Engineer: The target is a bacterial ABM domain-containing protein: MIAVIFEAWVPGEAQAEYLDLAAELRPLLADLDGFISIERFQSLATPGKVLSLSFWRDEAAITAWRNLPEHRQVQAAGRDRVFADYRLRIAAVTRDYGKTARDEAPADSLAGRTAPEGGSDSGTRPTGAR

The starting nanobody, numbered sequentially along its chain, is: QVKLEESGGGSVQAGGSLRLSCAASGHTSNIVSMGWFRQVPGKEREGVARIMLRLRLTWYADSVRDRFTISQDNAKNTVYLQMNSLKLEDTAIYYCTLRGRDPEDPYGLYAVWGQGTQVTVSS

This is the structural model for those sequences.
């Protein structure tokens, strides 16, 4: 699984153009082989800075996406007319886990958790707020 | 609360030209793109051409590239489809479409569809 990490700084006067580009890209992703998910975030610290985070099966899927003519056109418009700055990182996901999906959790994180053994915490200690 | 007014269309001989027009009225501040789909009865709708109004980016289906041209009025509320070198397979109902930013999801789109106009190409 590959993460595509796109940071963009969008000046206030270009916010409408950015939203137009972002919205038009969504339909292109719906049936694209190897696309997993995309979400966009606003920086809490830096006004106008946005993060586009997407997950892909492999680099071949990302290459196919990058080579779509409409996507190329949108990227060129973003680079040339909308973004004051941007940064792109492609990263392999080495571990994927969460609150319930624990198979790839670090061993020390698993060791620090109490298993439910007839209670809300370890079976030998009183339950505490966590 | 956007309305689409379509005009143009009709019958033409193969090799001829037609010009479709689509005007948006009402609350137009959130319009992202406008364009046309077409449908032959019994087949799925096919995207024909689209223009992003603010950025003036255009897209064309391969079947119409270099024959059709989408353009916008300087007022940004009306788009035109110039259809040249028309072929029999261009016979269809042409629907003007509008995509606007969804007020509930700024990265999402809503769509408005026109009533459609018949284009008939004869030999």
């Amino acid at each position: 699984m590959i993460a595509v990490i796109f940071e963009a700084w969008v000046p206030g006067e270009a916010q409408a153009e950015y939203l137009d580009l972002a919205a038009e890209l969504r339909p292109l992703l719906a049936d694209l082989d190897g696309f997993i998910s995309i979400e966009r975030f606003q920086s809490l610290a830096t006004p106008g800075k946005v993060l586009s985070l997407s997950f892909w099966r492999d680099e071949a899927a990302i290459t196919a996406w990058r080579n779509l003519p409409e996507h190329r056109q949108v990227q060129a418009a973003g680079r040339d007319r909308v973004f004051a700055d941007y940064r792109l990182r492609i990263a392999a996901v080495t571990r994927d886990y969460g609150k319930t999906a624990r198979d790839e959790a670090p061993a020390d994180s698993l060791a620090g958790r109490t298993a439910p053994e007839g209670g809300s915490d370890s079976g030998t200690r009183p339950t505490g707020a966590r | 609360q956007v309305k689409l007014e379509e005009s143009g269309g009709g019958s033409v001989q193969a090799g001829g030209s037609l010009r479709l027009s689509c005007a948006a009225s009402g609350h137009t501040s959130n319009i992202v793109s406008m364009g046309w789909f077409r449908q032959v009865p019994g087949k799925e709708r096919e995207g024909v051409a689209r223009i992003m109004l603010r950025l003036r980016l255009t897209w064309y289906a391969d079947s119409v590239r270099d024959r059709f041209t989408i353009s916008q009025d300087n007022a940004k509320n009306t788009v035109y489809l110039q259809m040249n070198s028309l072929k029999l397979e261009d016979t269809a109902i042409y629907y003007c479409t509008l995509r606007g930013r969804d007020p509930e999801d700024p990265y999402g789109l809503y769509a408005v569809w026109g009533q459609g106009t018949q284009v008939t190409v004869s030999s």

All structures and effects on binding here are computed, not measured.

The first mutant is R50N, in CDR2, where the arginine only grazes the target's E24. What happens?

Analyst: Predicted binding is weaker than for the starting design. Asparagine also just brushes E24, so contacts explain little. A positive charge near that glutamate may help even without close pairing.

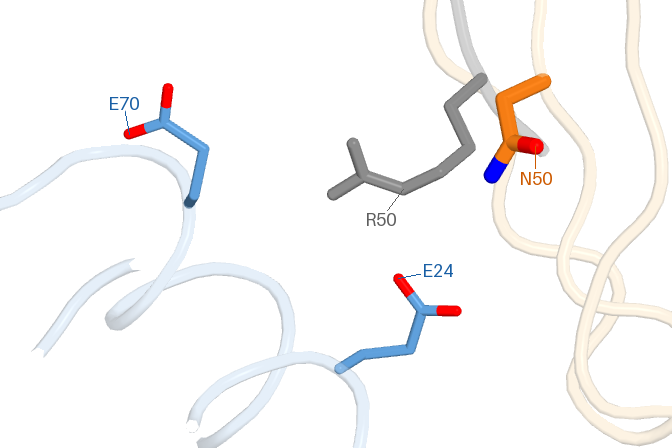
R50N beside target E24 and E70, with the old side chain gray, the new one orange and target residues blue. Throughout, dashed lines are the polar contacts of just the one model drawn; the text counts only contacts that most of the models share.

Engineer: Also in CDR2, L57 rests against the target's A77. What does L57R do?

Analyst: It ranks far worse, and no reliable bound pose emerges. A long, charged side chain probably suits this nonpolar spot poorly.

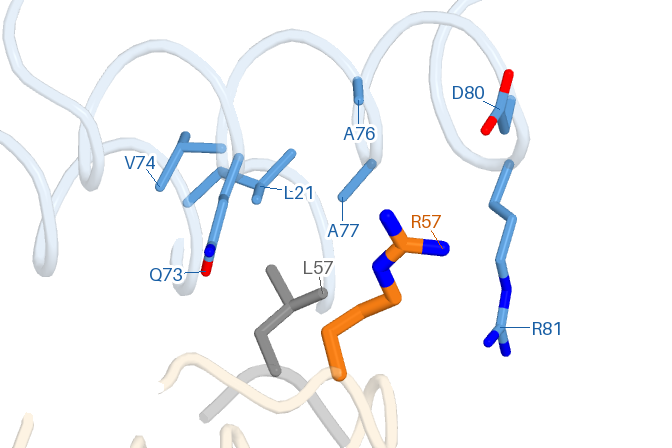
L57R among target residues including V74, A77 and R81.

Engineer: In CDR3, G108 lightly touches target A23 and R26, while L109 packs against A23, E24 and P27. How about G108S/L109V?

Analyst: The pair is expected to enhance affinity and becomes the running best. S108 has no lasting contact and V109 keeps only A23, but the binder's V32 and R101 now reach A23 too, and its R99 packs against E24. Binder V32 loses E24, and binder D105 loses its salt bridge to R26. The loop may settle better, though neither mutation can be credited alone.

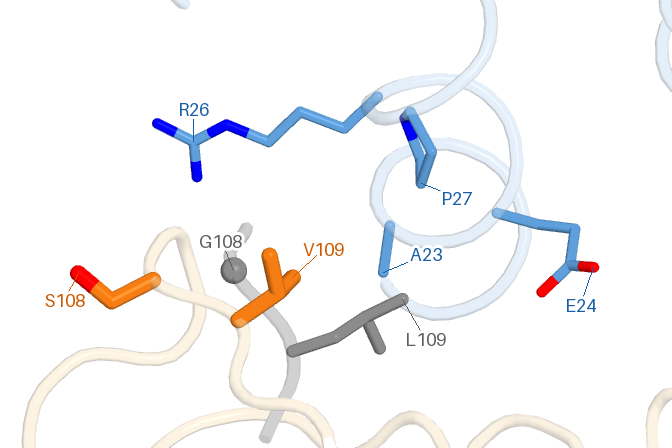
G108S/L109V with target A23, E24, R26 and P27.

Engineer: On that background, R50 still only skims the target's E24. What about R50Y?

Analyst: This mutant is predicted to bind more weakly. Tyrosine finds no consistent partner, and although the binder's Y107 gains target Y18 and A22, its V32 and R99 lose some packing. Both replacements at position 50 remove the positive charge, which may be their shared cost.

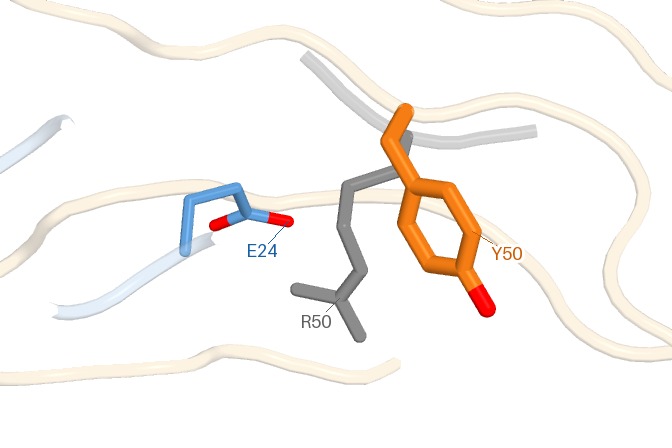
R50Y near target E24.

Engineer: Next is L55I/W59D/V109W. L55 packs on target E17, L21 and R81, with a backbone hydrogen bond to R81. W59 lies against E70, and V109 against A23.

Analyst: Predicted binding is much weaker. I55 keeps the hydrogen bond but loses packing on R81, and W109 touches R26 and P27 instead of A23. D59 contacts Q73 but puts a negative charge near E70. That repulsion is a plausible cause, though the three mutations aren't separated.

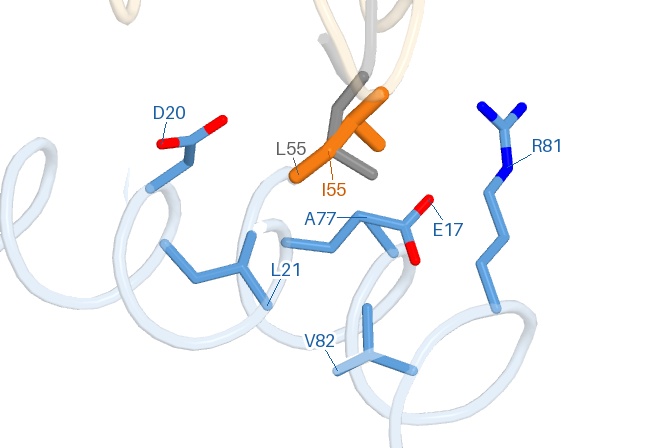
L55I with target residues including E17, L21 and R81.

Engineer: R54 and R101 each form a salt bridge with target D20. R54 also packs on A16 and E17, and R101 on L19 and A23. How does R54Q/R101K fare?

Analyst: It ranks worse than the running best. Lysine preserves the contacts at 101, whereas Q54 hardly reaches D20. Losing the charge and packing at 54 is the likelier explanation.

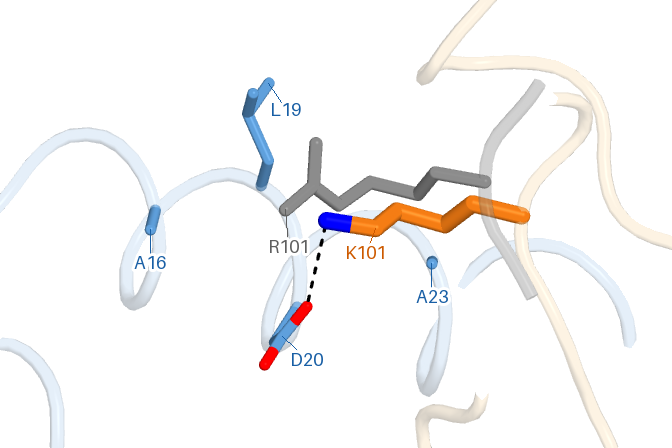
R101K with target A16, L19, D20 and A23.

Engineer: Consider R50N/S108I/V109Y. R50 brushes target E24, S108 has no stable partner, and V109 touches A23.

Analyst: Together they are expected to reduce affinity sharply. N50 hydrogen-bonds to E24, I108 stays unengaged, and Y109 packs on L19 and D20 while hydrogen-bonding to D20. However, binder R101 loses its packing on L19 and A23, and binder R99 its packing on E24. The tyrosine may crowd R101 aside, and R50N is already unfavorable alone.

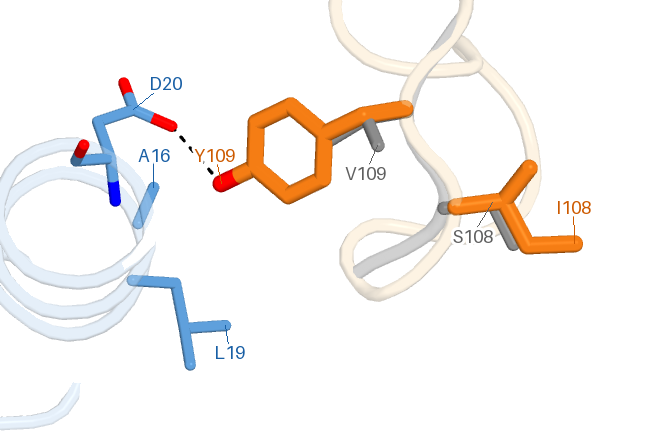
S108I/V109Y near target A16, L19 and D20, with the old binder overlaid on the new pose.

Engineer: W59 in CDR2 packs against the target's E70. What comes of W59F?

Analyst: It is predicted to bind more tightly, so it carries forward. Phenylalanine touches E70, Q73 and V74. Binder L57 trades A77 for V74, and binder R50 now packs on E24. The smaller ring seems to fit this helix more snugly while keeping an aromatic surface.

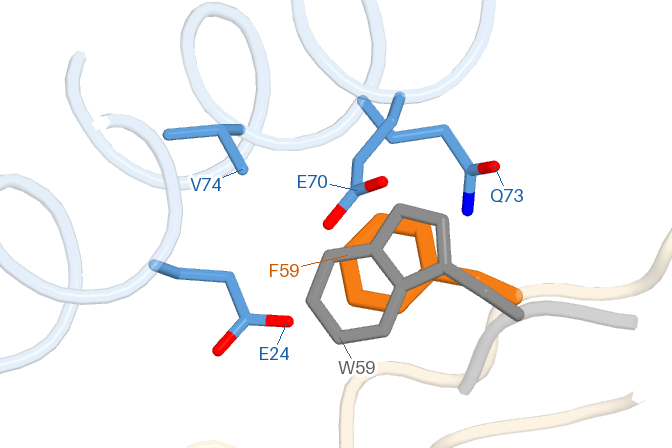
W59F with target E24, E70, Q73 and V74.

Engineer: Now T58S/G100L/D102R. T58 makes a backbone hydrogen bond to target Q73, while G100 and D102 in CDR3 make no regular contact.

Analyst: Predicted binding is stronger, making this the running best. S58 keeps the hydrogen bond, and neither L100 nor R102 engages the target steadily. Elsewhere, binder D105 regains its salt bridge to R26, Y107 packs on target Y18, and V109 reaches P27, while some packing on A23 and Q73 goes. The benefit may be indirect, through loop shape or added positive charge near an acidic helix, and no single mutation is isolated.

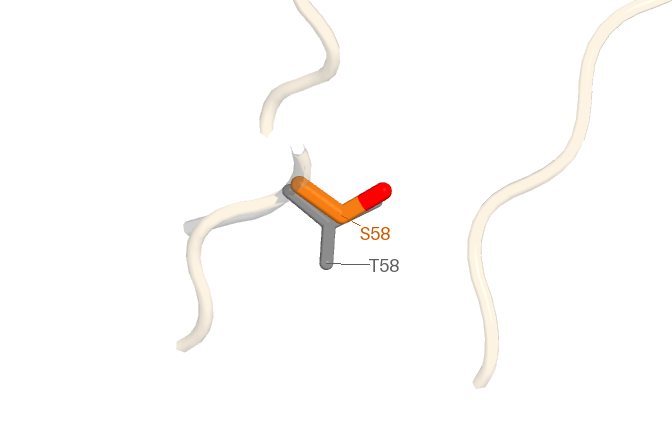
T58S, with no target residue close enough to be drawn.

Engineer: R99 forms a salt bridge with target E24 and packs on P27. R101 pairs with D20 and packs on L19. What about R99P/R101K?

Analyst: This mutant ranks far worse and yields no trustworthy pose. Lysine keeps the contacts at 101 in the earlier R54Q/R101K mutant, so suspicion falls on proline, which removes a charge and constrains the backbone.

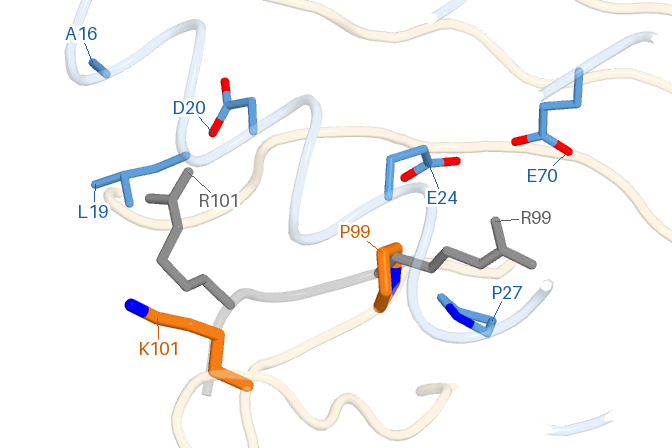
R99P/R101K overlaid on the earlier design's pose, with target residues including D20, E24 and P27.

Engineer: And R99H/R101S, replacing the same two arginines that pair with target E24 and D20?

Analyst: It is predicted to bind far more weakly, and the pose shifts. H99 hydrogen-bonds to D20, S101 scarcely touches A16, and binder S33 switches its hydrogen bond from E24 to D20. The two salt bridges probably help hold the nanobody in register along this helix.

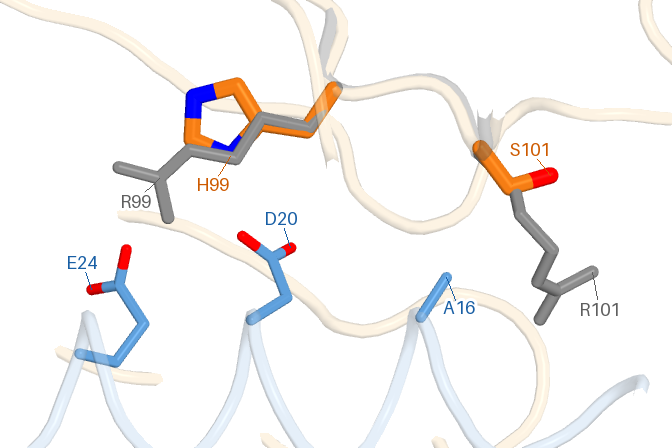
R99H/R101S with target A16, D20 and E24, the old binder overlaid on the new pose.

Engineer: D105 in CDR3 forms a salt bridge with target R26. What does D105N change?

Analyst: Predicted binding is about the same, and the running best stays. N105 has no persistent contact, while binder P106 picks up L19. The salt bridge may contribute little, or the new packing may offset its loss.

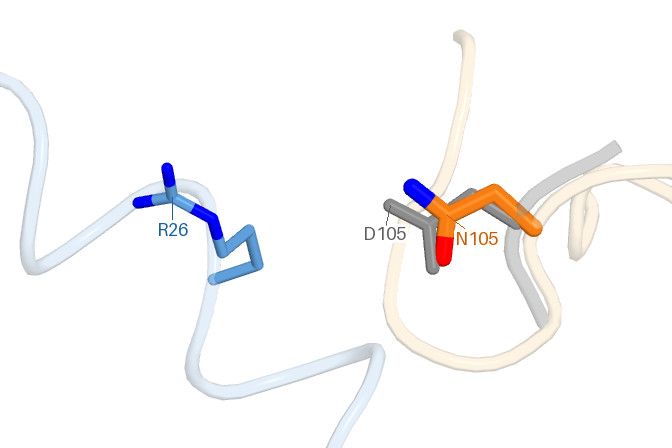
D105N near target R26.

Engineer: V32 in CDR1 packs on target D20, and S58 hydrogen-bonds to Q73 through the backbone. How does V32K/S58L do?

Analyst: The pair is expected to reduce affinity greatly. K32 gains a salt bridge to D20 and L58 keeps the hydrogen bond, but binder R101 loses L19 and binder D105 loses R26. D20 already has two arginine partners, so a lysine may crowd them, though L58 could also contribute.

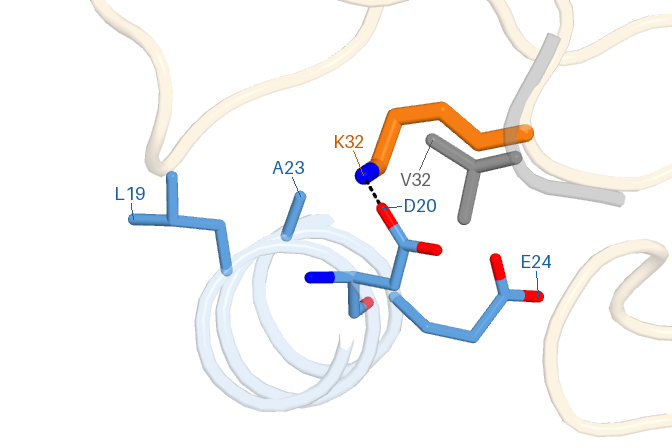
V32K with target L19, D20, A23 and E24.

Engineer: Take S33R/M52Y/Y107E. S33 hydrogen-bonds to target E24, and M52 packs on D20, L21 and E24. Y107 lies against the target's Y18, L19, A22 and R40.

Analyst: It ranks far worse. R33 forms a salt bridge with E24, Y52 hydrogen-bonds to it, and E107 pairs with R26 and R40. Yet much nonpolar packing disappears, along with binder R50's salt bridge to E24 and binder S58's bond to Q73. The new charge pairs apparently cannot repay those losses.

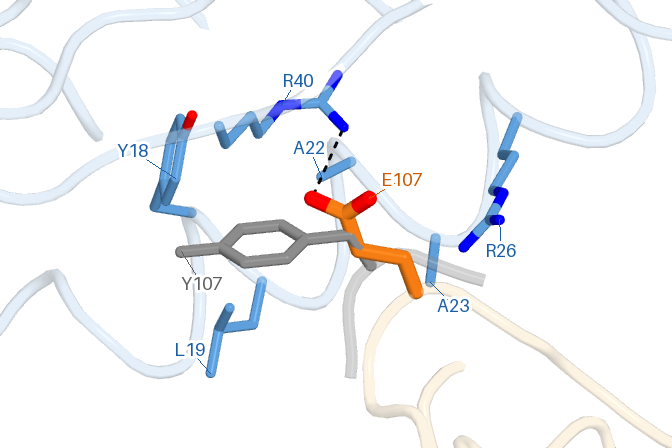
Y107E with target Y18, L19, A22, A23, R26 and R40.

Engineer: What about Y107S/V109P? Y107 covers that same patch, and V109 packs on target A23 and P27.

Analyst: Predicted binding is much weaker. S107 makes no sustained contact, P109 keeps only P27, and binder D105 loses R26. Both mutants lacking the tyrosine fare badly, suggesting its ring matters, though neither changes it alone.

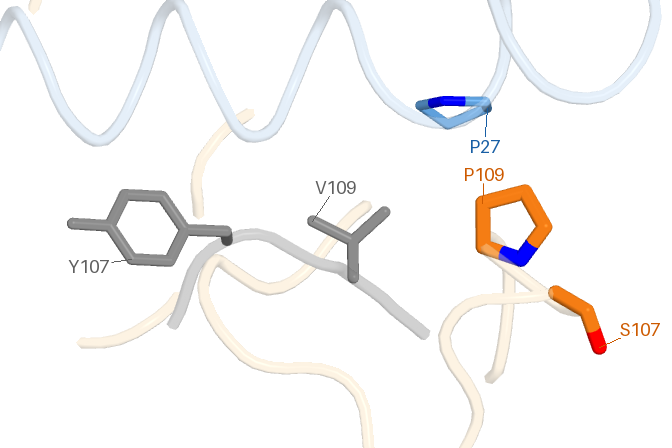
Y107S/V109P near target P27, with the old binder overlaid on the new pose.

Engineer: Which design is best overall?

Analyst: The one carrying T58S/W59F/G100L/D102R/G108S/L109V. It ranks far better than the start, with a confidently predicted interface: QVKLEESGGGSVQAGGSLRLSCAASGHTSNIVSMGWFRQVPGKEREGVARIMLRLRLSFYADSVRDRFTISQDNAKNTVYLQMNSLKLEDTAIYYCTLRLRRPEDPYSVYAVWGQGTQVTVSS

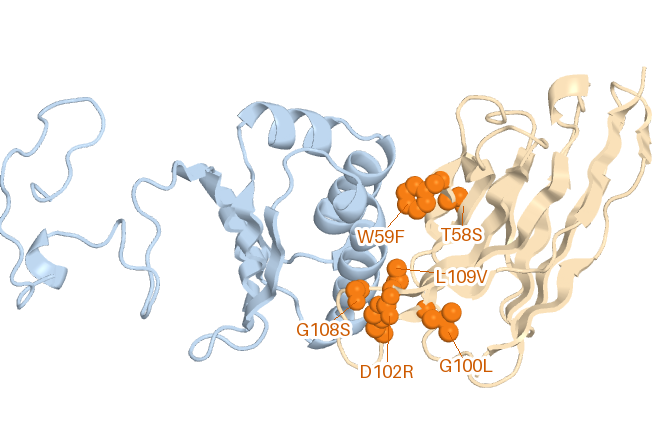
The final complex, target pale blue and binder pale orange, with side chains that differ from the start as orange spheres.

Engineer: So what does this target want from a binder?

Analyst: The predictions favor positive charge facing its acidic helix: binder R54 and R101 at target D20, and binder R50 and R99 at E24. Around these, they favor keeping small V32 and S33, nonpolar M52, L55 and L57, and the backbone bonds from 55 and 58 to target R81 and Q73. Phenylalanine suits position 59, against target E70, Q73 and V74. In CDR3, they favor the Y107 ring on the target's L19 and A22, and a compact valine at 109, while D105 appears optional.

They disfavor arginine at 57 and removing the charge at 50. With less certainty, since these come in combinations, they disfavor an acid at 59, proline at 99, large aromatics at 109, and extra salt bridges that cost existing packing.